Reshaping a nanobody against a CHC2-type zinc finger protein

The target is a CHC2-type zinc finger domain-containing protein from Planctomycetota, and the sequence here may be just one domain of it. The site is mostly helical, with hydrophobic Leu21, Leu22, Trp75, Val78, Leu93 and Leu94 alongside polar Asp17, Gln20, Asn79 and Glu89. Loops contribute Gln23, Asp80 and Arg95.

Target sequence: MPGLDFQLVREQVAMRDVLQLLQFEAVFRRGDQWRGPCPVHGSRSPRSRSFSVDVRLGRYHCFSCGSRGNTLELWAAVNDKSVFAAAVELCELLRVEIPWVTRW

Starting nanobody: QVQLVESGGGLVRTGGSLRLSCAASGSIGKKVITKWYRQAPGLQREWIATIVTNEFTRYASSVEGRFTGSRENEETVYLYLNNLEPEDTAVYYCEVLEVGKRNTYWGQGTQVTVSS

This is the structural model for those sequences.
């Protein structure tokens, strides 16, 4: 089974693109720091600010449910997938070439 | 239970245009991603477009500049096919992914035939 170069995927999959796929609506933006309802646990209020994301660094943290990570981990958590499956799906949705690697 | 229906296919001459639609019936989620594919006789199915919002779309190089997708609402997406060529002859399918769920849906397809 071929492996993935996860570092290369993270470099090519921008957090802004993942947030667009999630159809995330920020309620607060200051530069690269955006906040809004958490897509992982499904915040009850559309005005919630429990989800914090740095769109430049590609990192997120929800202060309500504790979910945190990078672009791949966010997609995996929202859609209940492995990080491997999330990486493959994100590459397909964003038209990024999948960086397969050969294993020995 | 959700059903997808593609429509708008037909016979057109080279250079013609068509508008395809992908319509969901039933209860579909508020956040969906629609993908378009096509399959010509004897060939593998080819991805041609992804429509998330009207501000976030992606196209295969073979159709970019000629095909444009738009979302009317969660249930309905259009694909505008312009400057059609005989090589565009295929059955066109839509696939809908519900974000945050494991559900994907496919339609039965709509035939597009482009004559010389």
């Amino acid at each position: 089974m071929p492996g993935l170069d996860f570092q290369l995927v993270r470099e090519q999959v921008a957090m802004r693109d993942v947030l667009q796929l999630l159809q995330f609506e920020a309620v607060f933006r200051r530069g690269d720091q955006w906040r809004g309802p958490c897509p992982v646990h499904g915040s009850r209020s559309p005005r919630s600010r429990s989800f914090s994301v740095d769109v430049r660094l590609g990192r997120y943290h929800c202060f309500s449910c504790g979910s945190r990570g990078n672009t791949l981990e966010l997609w995996a958590a929202v859609n209940d997938k492995s990080v491997f499956a999330a990486a493959v799906e994100l590459c397909e949705l964003l038209r990024v070439e999948i960086p397969w690697v050969t294993r020995w | 239970q959700v059903q997808l229906v593609e429509s708008g296919g037909g016979l057109v001459r080279t250079g013609g245009s068509l508008r395809l639609s992908c319509a969901a019936s039933g209860s579909i989620g508020k956040k969906v991603i629609t993908k378009w594919y096509r399959q010509a006789p004897g060939l593998q199915r080819e991805w041609i477009a992804t429509i998330v919002t009207n501000e976030f779309t992606r196209y295969a190089s073979s159709v970019e500049g000629r095909f444009t997708g738009s979302r009317e609402n969660e249930e309905t997406v259009y694909l505008y096919l312009n400057n059609l060529e005989p090589e565009d002859t295929a059955v066109y399918y839509c696939e809908v992914l519900e974000v945050g769920k494991r559900n994907t849906y496919w339609g039965q397809g709509t035939q597009v035939t482009v004559s010389s």

Numbering runs sequentially along each chain, with no antibody scheme. All structures and binding effects here come from prediction, and none from a laboratory measurement.

At the start, the binder's CDR1 meets target Leu21, Gln23 and Leu93, while CDR2 covers Asp17, Gln20, Leu21, Gln23, Leu94 and Arg95. CDR3 reaches target Leu22, Asn79 and Asp80. Each trial modifies the best design so far, called the parent, and the replaced residues always belong to the binder.

On a first pass, Val99 to Ile in CDR3 seems to help predicted binding. Valine rests against target Leu22, whereas isoleucine lightly brushes Leu21, Leu22, Gln23, Val78 and Asn79. Elsewhere, binder Lys31 gains a hydrogen bond to the backbone of target Gln23, and binder Thr53 settles against that same residue. The benefit may come from better seating of the neighbouring loops. Ile99 is carried forward.

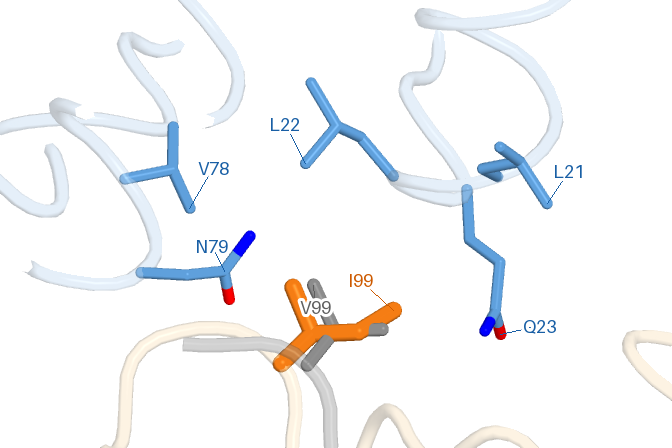
Val99 to Ile, with the old side chain gray, the new one orange, and target Leu21, Leu22, Gln23, Val78 and Asn79 blue. These views use one predicted model apiece and draw its polar contacts as dashes; a bond that most other predictions lack is treated as absent in the text.

Leu97 to Tyr, applied to CDR3, yields a looser binder in the prediction. Leucine only grazes target Glu89, while tyrosine lies against target Asn79 and hydrogen bonds to it. The contacts don't explain the loss, but they show that an added hydrogen bond need not improve a design. Leu97 stays.

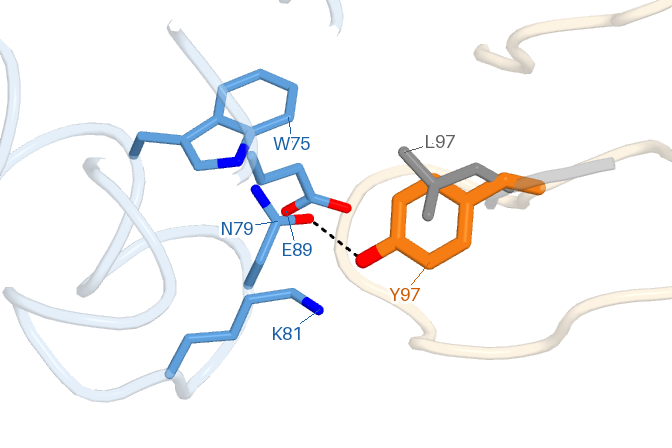
Leu97 to Tyr, with target Trp75, Asn79, Lys81 and Glu89.

Per the model, Ile99 to Leu probably lowers affinity. Isoleucine's light, scattered contacts give way to firmer packing against target Leu22 and Trp75. The two side chains are isomers, so shape is the likely issue: isoleucine branches closer to the backbone and may restrain CDR3 better. The parent keeps Ile99.

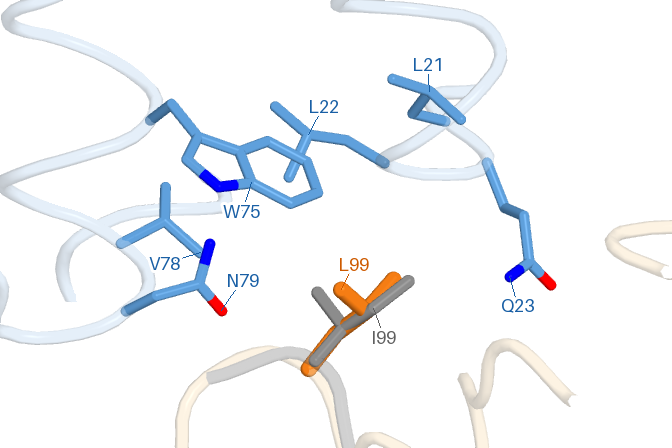
Ile99 to Leu, with target Leu21, Leu22, Gln23, Trp75, Val78 and Asn79.

Relative to the parent, Lys30 to Ser in CDR1 together with Arg102 to Gln in CDR3 makes the predicted interaction stronger. Position 30 has no lasting target contact with either residue. Arg102 gives up a salt bridge to target Asp80, and glutamine just skims Asn79 and Asp80. The contacts offer no clear reason for the gain, and neither replacement can be credited alone. Both are kept.

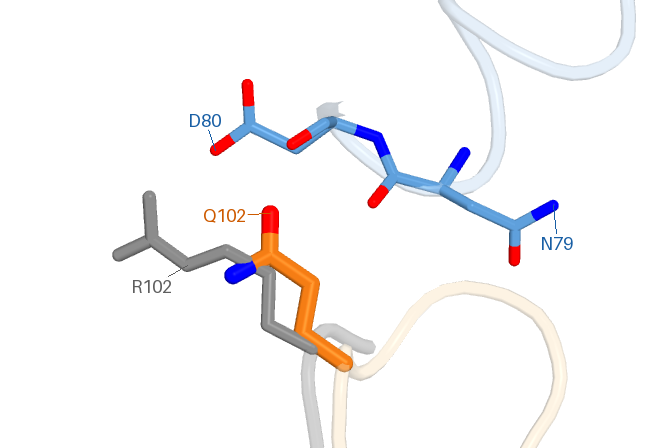
Arg102 to Gln, with target Asn79 and Asp80.

Following Thr53 to Asp in CDR2, the target is expected to be bound less well than by the parent. Threonine sits against target Gln23, but aspartate hardly reaches it, and binder Lys31 loses its hydrogen bond to that residue's backbone. A carboxylate probably makes a poor substitute for threonine's compact, partly nonpolar surface. Thr53 stays.

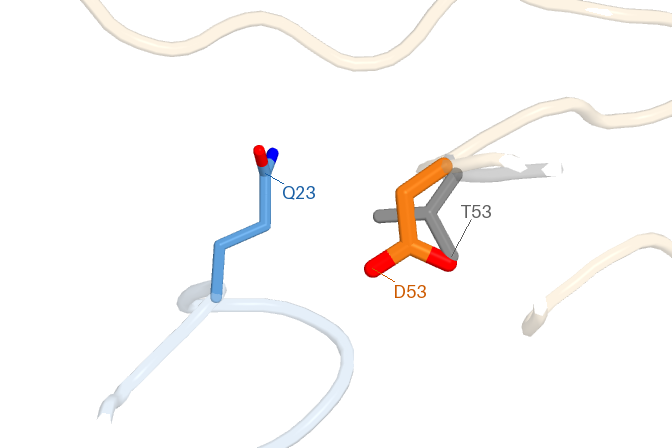
Thr53 to Asp, with target Gln23.

At first look, Gln102 to Gly seems to hurt modelled binding. Glutamine lightly touches target Asn79 and Asp80, and glycine retains only the faint contact with Asn79. So little contact is lost that added flexibility in CDR3 may be the larger cost. The replacement is dropped.

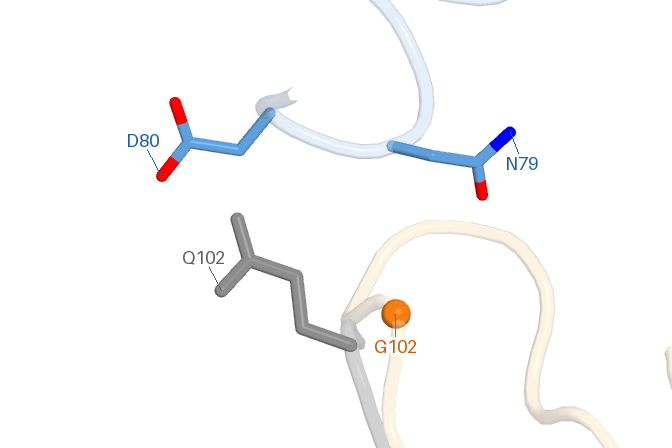
Gln102 to Gly, with target Asn79 and Asp80.

Phe56 to Gly in CDR2 yields a far looser predicted binder. The phenyl ring lies across target Gln20, Leu21 and Leu94, and without it the model cannot place the nanobody reliably. That suggests the ring is a hydrophobic anchor, although glycine may also loosen the loop. Phe56 is retained.

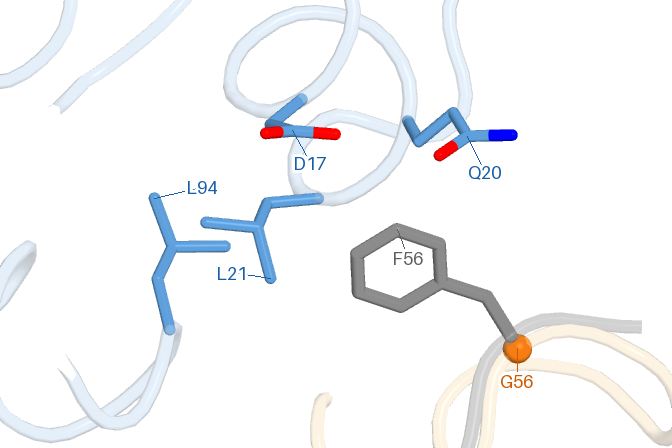
Phe56 to Gly, with the variant laid onto the parent's pose beside target Asp17, Gln20, Leu21 and Leu94.

According to the model, Thr53 to Asn probably lowers affinity sharply. Asparagine holds no steady contact where threonine meets target Gln23, and the hydrogen bond from binder Lys31 disappears again. Binder Tyr59 gains a backbone hydrogen bond to target Arg95, and binder Glu64 a salt bridge to it, without making up the loss. Since asparagine is neutral, charge alone cannot explain this position's preference. The parent is unchanged.

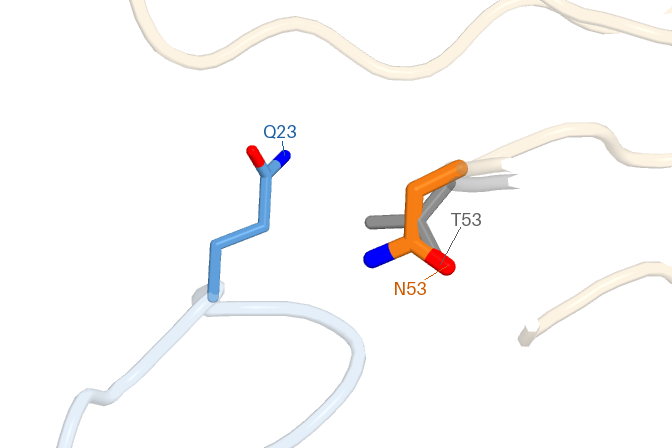
Thr53 to Asn, with target Gln23.

Compared with the parent, Thr53 to Leu makes the computed interaction much weaker. Leucine leans on target Gln23 just as threonine does, so the contacts leave this drop unexplained. With aspartate and asparagine also faring worse, my inference is that the position favors threonine's small size and branching next to the backbone. Thr53 is kept.

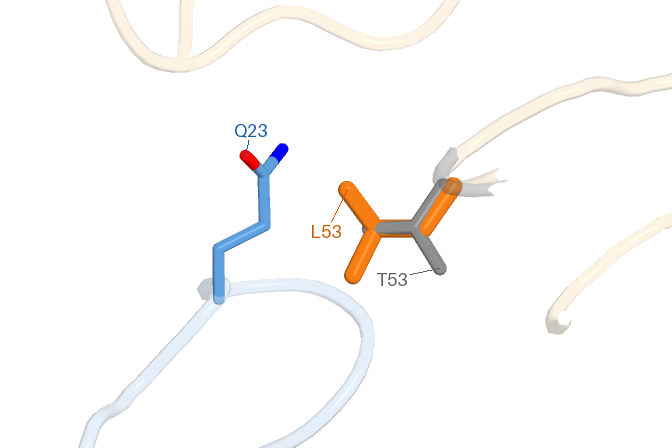
Thr53 to Leu, with target Gln23.

After Phe56 to Leu, the target is predicted to be bound far less well. Leucine still meets target Gln20 and Leu21 but no longer Leu94, and binder Ile33 loses its packing against target Leu21. Being hydrophobic is apparently not enough here, and the ring's reach and flat face probably matter. Phe56 stays.

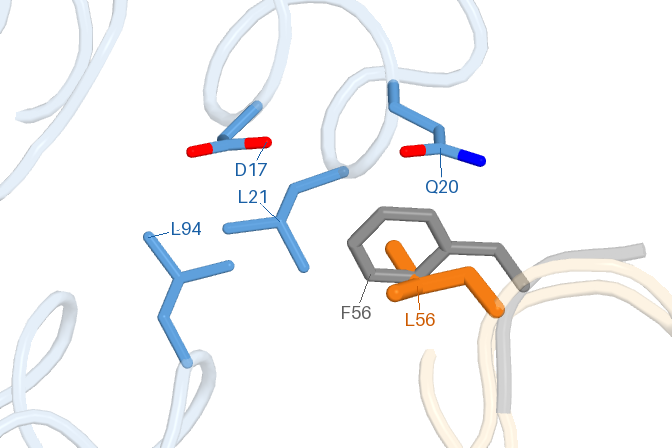
Phe56 to Leu, with target Asp17, Gln20, Leu21 and Leu94.

A quick pass on Ile99 to Pro suggests it is about neutral for predicted binding. Isoleucine, which rests on target Leu22 in this parent, gives way to proline against Trp75. Binder Lys31 gains a backbone hydrogen bond to target Gln23, and binder Lys35 gains a salt bridge with target Glu92 and contact with Leu93. Meanwhile, binder Ile33 and Thr53 lose their packing against target Leu93 and Gln23, respectively. These shifts may cancel, and proline's rigidity fits the idea that loop restraint helps here. Ile99 remains.

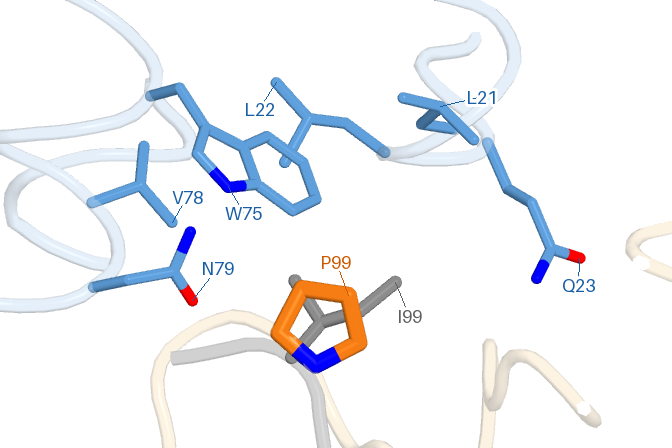
Ile99 to Pro, with target Leu21, Leu22, Gln23, Trp75, Val78 and Asn79.

Phe56 to Tyr and Leu97 to Asp, applied together, yield a much looser binder in the model. Tyrosine keeps target Gln20 and Leu21 and leans toward Asp17, hydrogen bonding to it, but loses Leu94. Binder Arg58 also forms a salt bridge with target Asp17. Asp97 loses leucine's faint contact with target Glu89. Leaving Leu94 could be costly, as could placing an acid near Glu89, and this trial cannot separate the two. Neither replacement is kept.

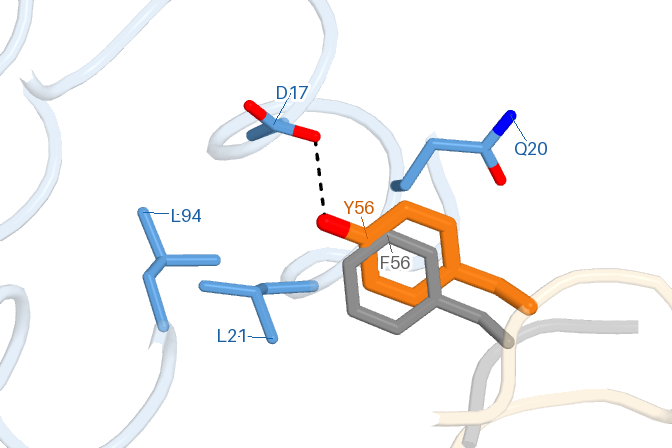
Phe56 to Tyr, with target Asp17, Gln20, Leu21 and Leu94.

Per the model, Val52 to Arg in CDR2 probably causes a large drop in affinity. Valine nestles against target Leu21 and Gln23, whereas the arginine variant has no dependable binding arrangement. A long, charged side chain is plausibly hard to fit against that leucine. Val52 stays.

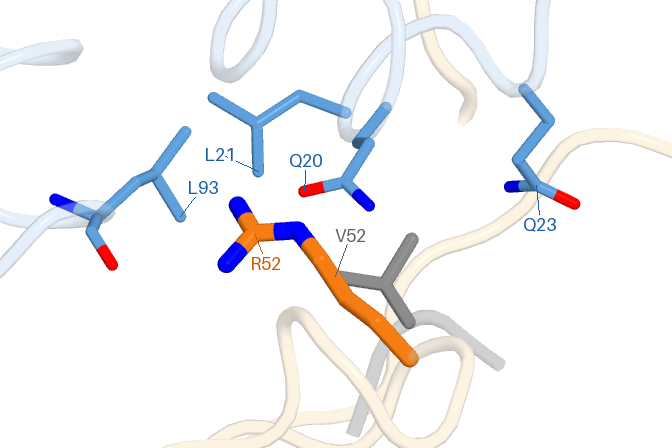
Val52 to Arg, with the variant laid onto the parent's pose beside target Gln20, Leu21, Gln23 and Leu93.

Relative to the parent, Lys31 to Tyr in CDR1 combined with Gln102 to Tyr makes the predicted interaction far weaker. Lys31 lies along target Gln23 and hydrogen bonds to its backbone, while Gln102 brushes target Asn79 and Asp80. The variant docks differently, with Tyr31 on target Arg95 and Tyr102 on target Arg16. Either bulky ring might disrupt the original fit, and both are discarded.

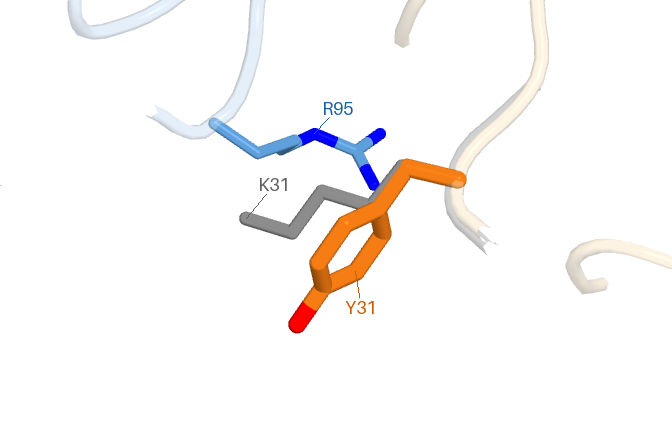
Lys31 to Tyr, with the old binder laid onto the new pose beside target Arg95.

Following Arg58 to Phe in CDR2, the target is expected to be bound better than by the parent. Arginine makes only glancing contact with target Leu93, Leu94 and Arg95, while phenylalanine settles against Leu94 and Arg95. The ring probably suits both the leucine and the arginine's nonpolar stem, and it removes a positive charge next to another. Phe58 is carried forward.

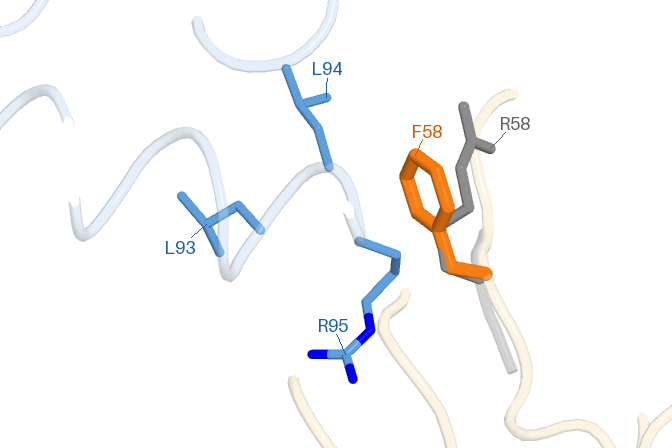
Arg58 to Phe, with target Leu93, Leu94 and Arg95.

On a quick look, Val52 to Thr with Leu97 to Lys seems to hurt predicted binding badly. In the parent, Val52 meets target Leu21 and Gln23, and Leu97 grazes target Glu89 and Leu93. The variant cannot be positioned with confidence. Both replacements make a nonpolar side chain polar near a target leucine, so either could be responsible. Neither is kept.

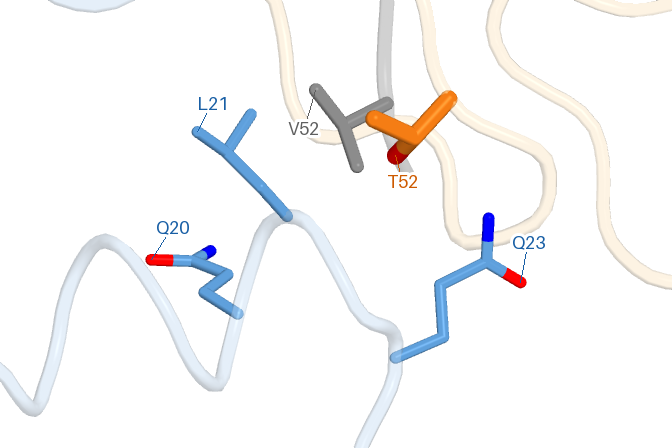
Val52 to Thr, with target Gln20, Leu21 and Gln23.

Gln102 to Arg, applied to this parent, yields a roughly equivalent binder in the prediction. Glutamine here hydrogen bonds to the backbone of target Asp80, while the restored arginine finds no lasting contact, not even its earlier salt bridge. That hydrogen bond therefore looks dispensable, and glutamine alone may not explain the earlier paired gain. Gln102 stays.

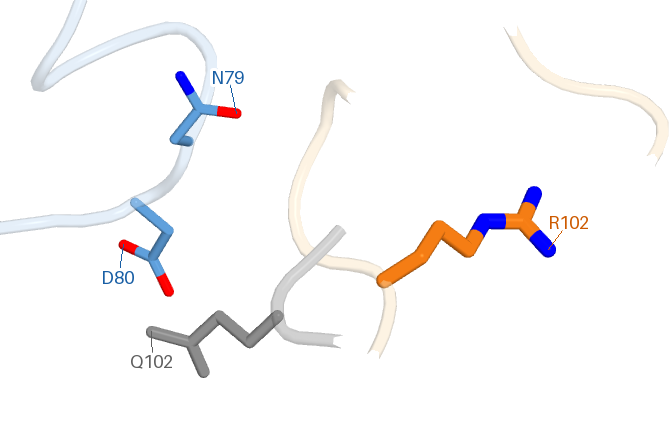
Gln102 to Arg, with target Asn79 and Asp80.

The best design overall carries Lys30 to Ser, Arg58 to Phe, Val99 to Ile and Arg102 to Gln. Its predicted binding is far better than that of the start, and its interface is modelled with confidence.

Final nanobody: QVQLVESGGGLVRTGGSLRLSCAASGSIGSKVITKWYRQAPGLQREWIATIVTNEFTFYASSVEGRFTGSRENEETVYLYLNNLEPEDTAVYYCEVLEIGKQNTYWGQGTQVTVSS

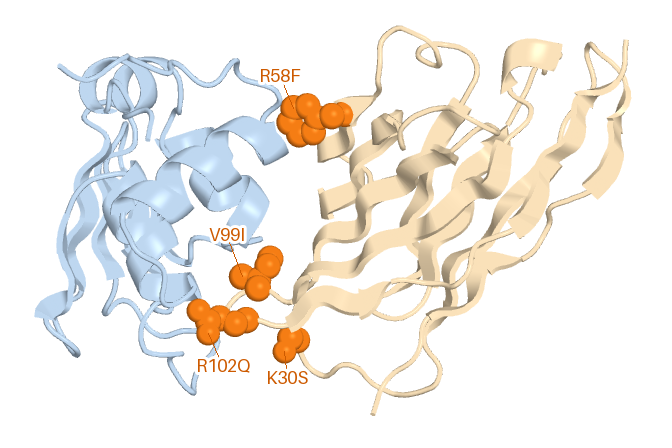
The final complex, with the target pale blue, the binder pale orange, and side chains that differ from the start as orange spheres.

For this target, the predictions favor nonpolar cover over its leucines. Binder Phe56 spans target Asp17, Gln20, Leu21 and Leu94, and Phe58 extends the aromatic surface to Arg95, which framework Trp47 also meets. Compact binder Val52 sits on target Leu21, and Ile33 on Leu21 and Leu93. Target Gln23 is held by binder Lys31, Val52, the Val32 backbone and Thr53, where threonine beats every alternative tried.

In CDR3, the predictions favor isoleucine at 99 against target Leu22, with proline about as good, and the Gly100 backbone hydrogen bonds to target Asn79. Leucine is preferred at binder position 97, while 102 accepts glutamine or arginine.

They argue against shrinking Phe56, putting arginine at 52, leucine at 99 or glycine at 102, and giving up the fit around target Leu94 or Gln23 in exchange for new hydrogen bonds and salt bridges.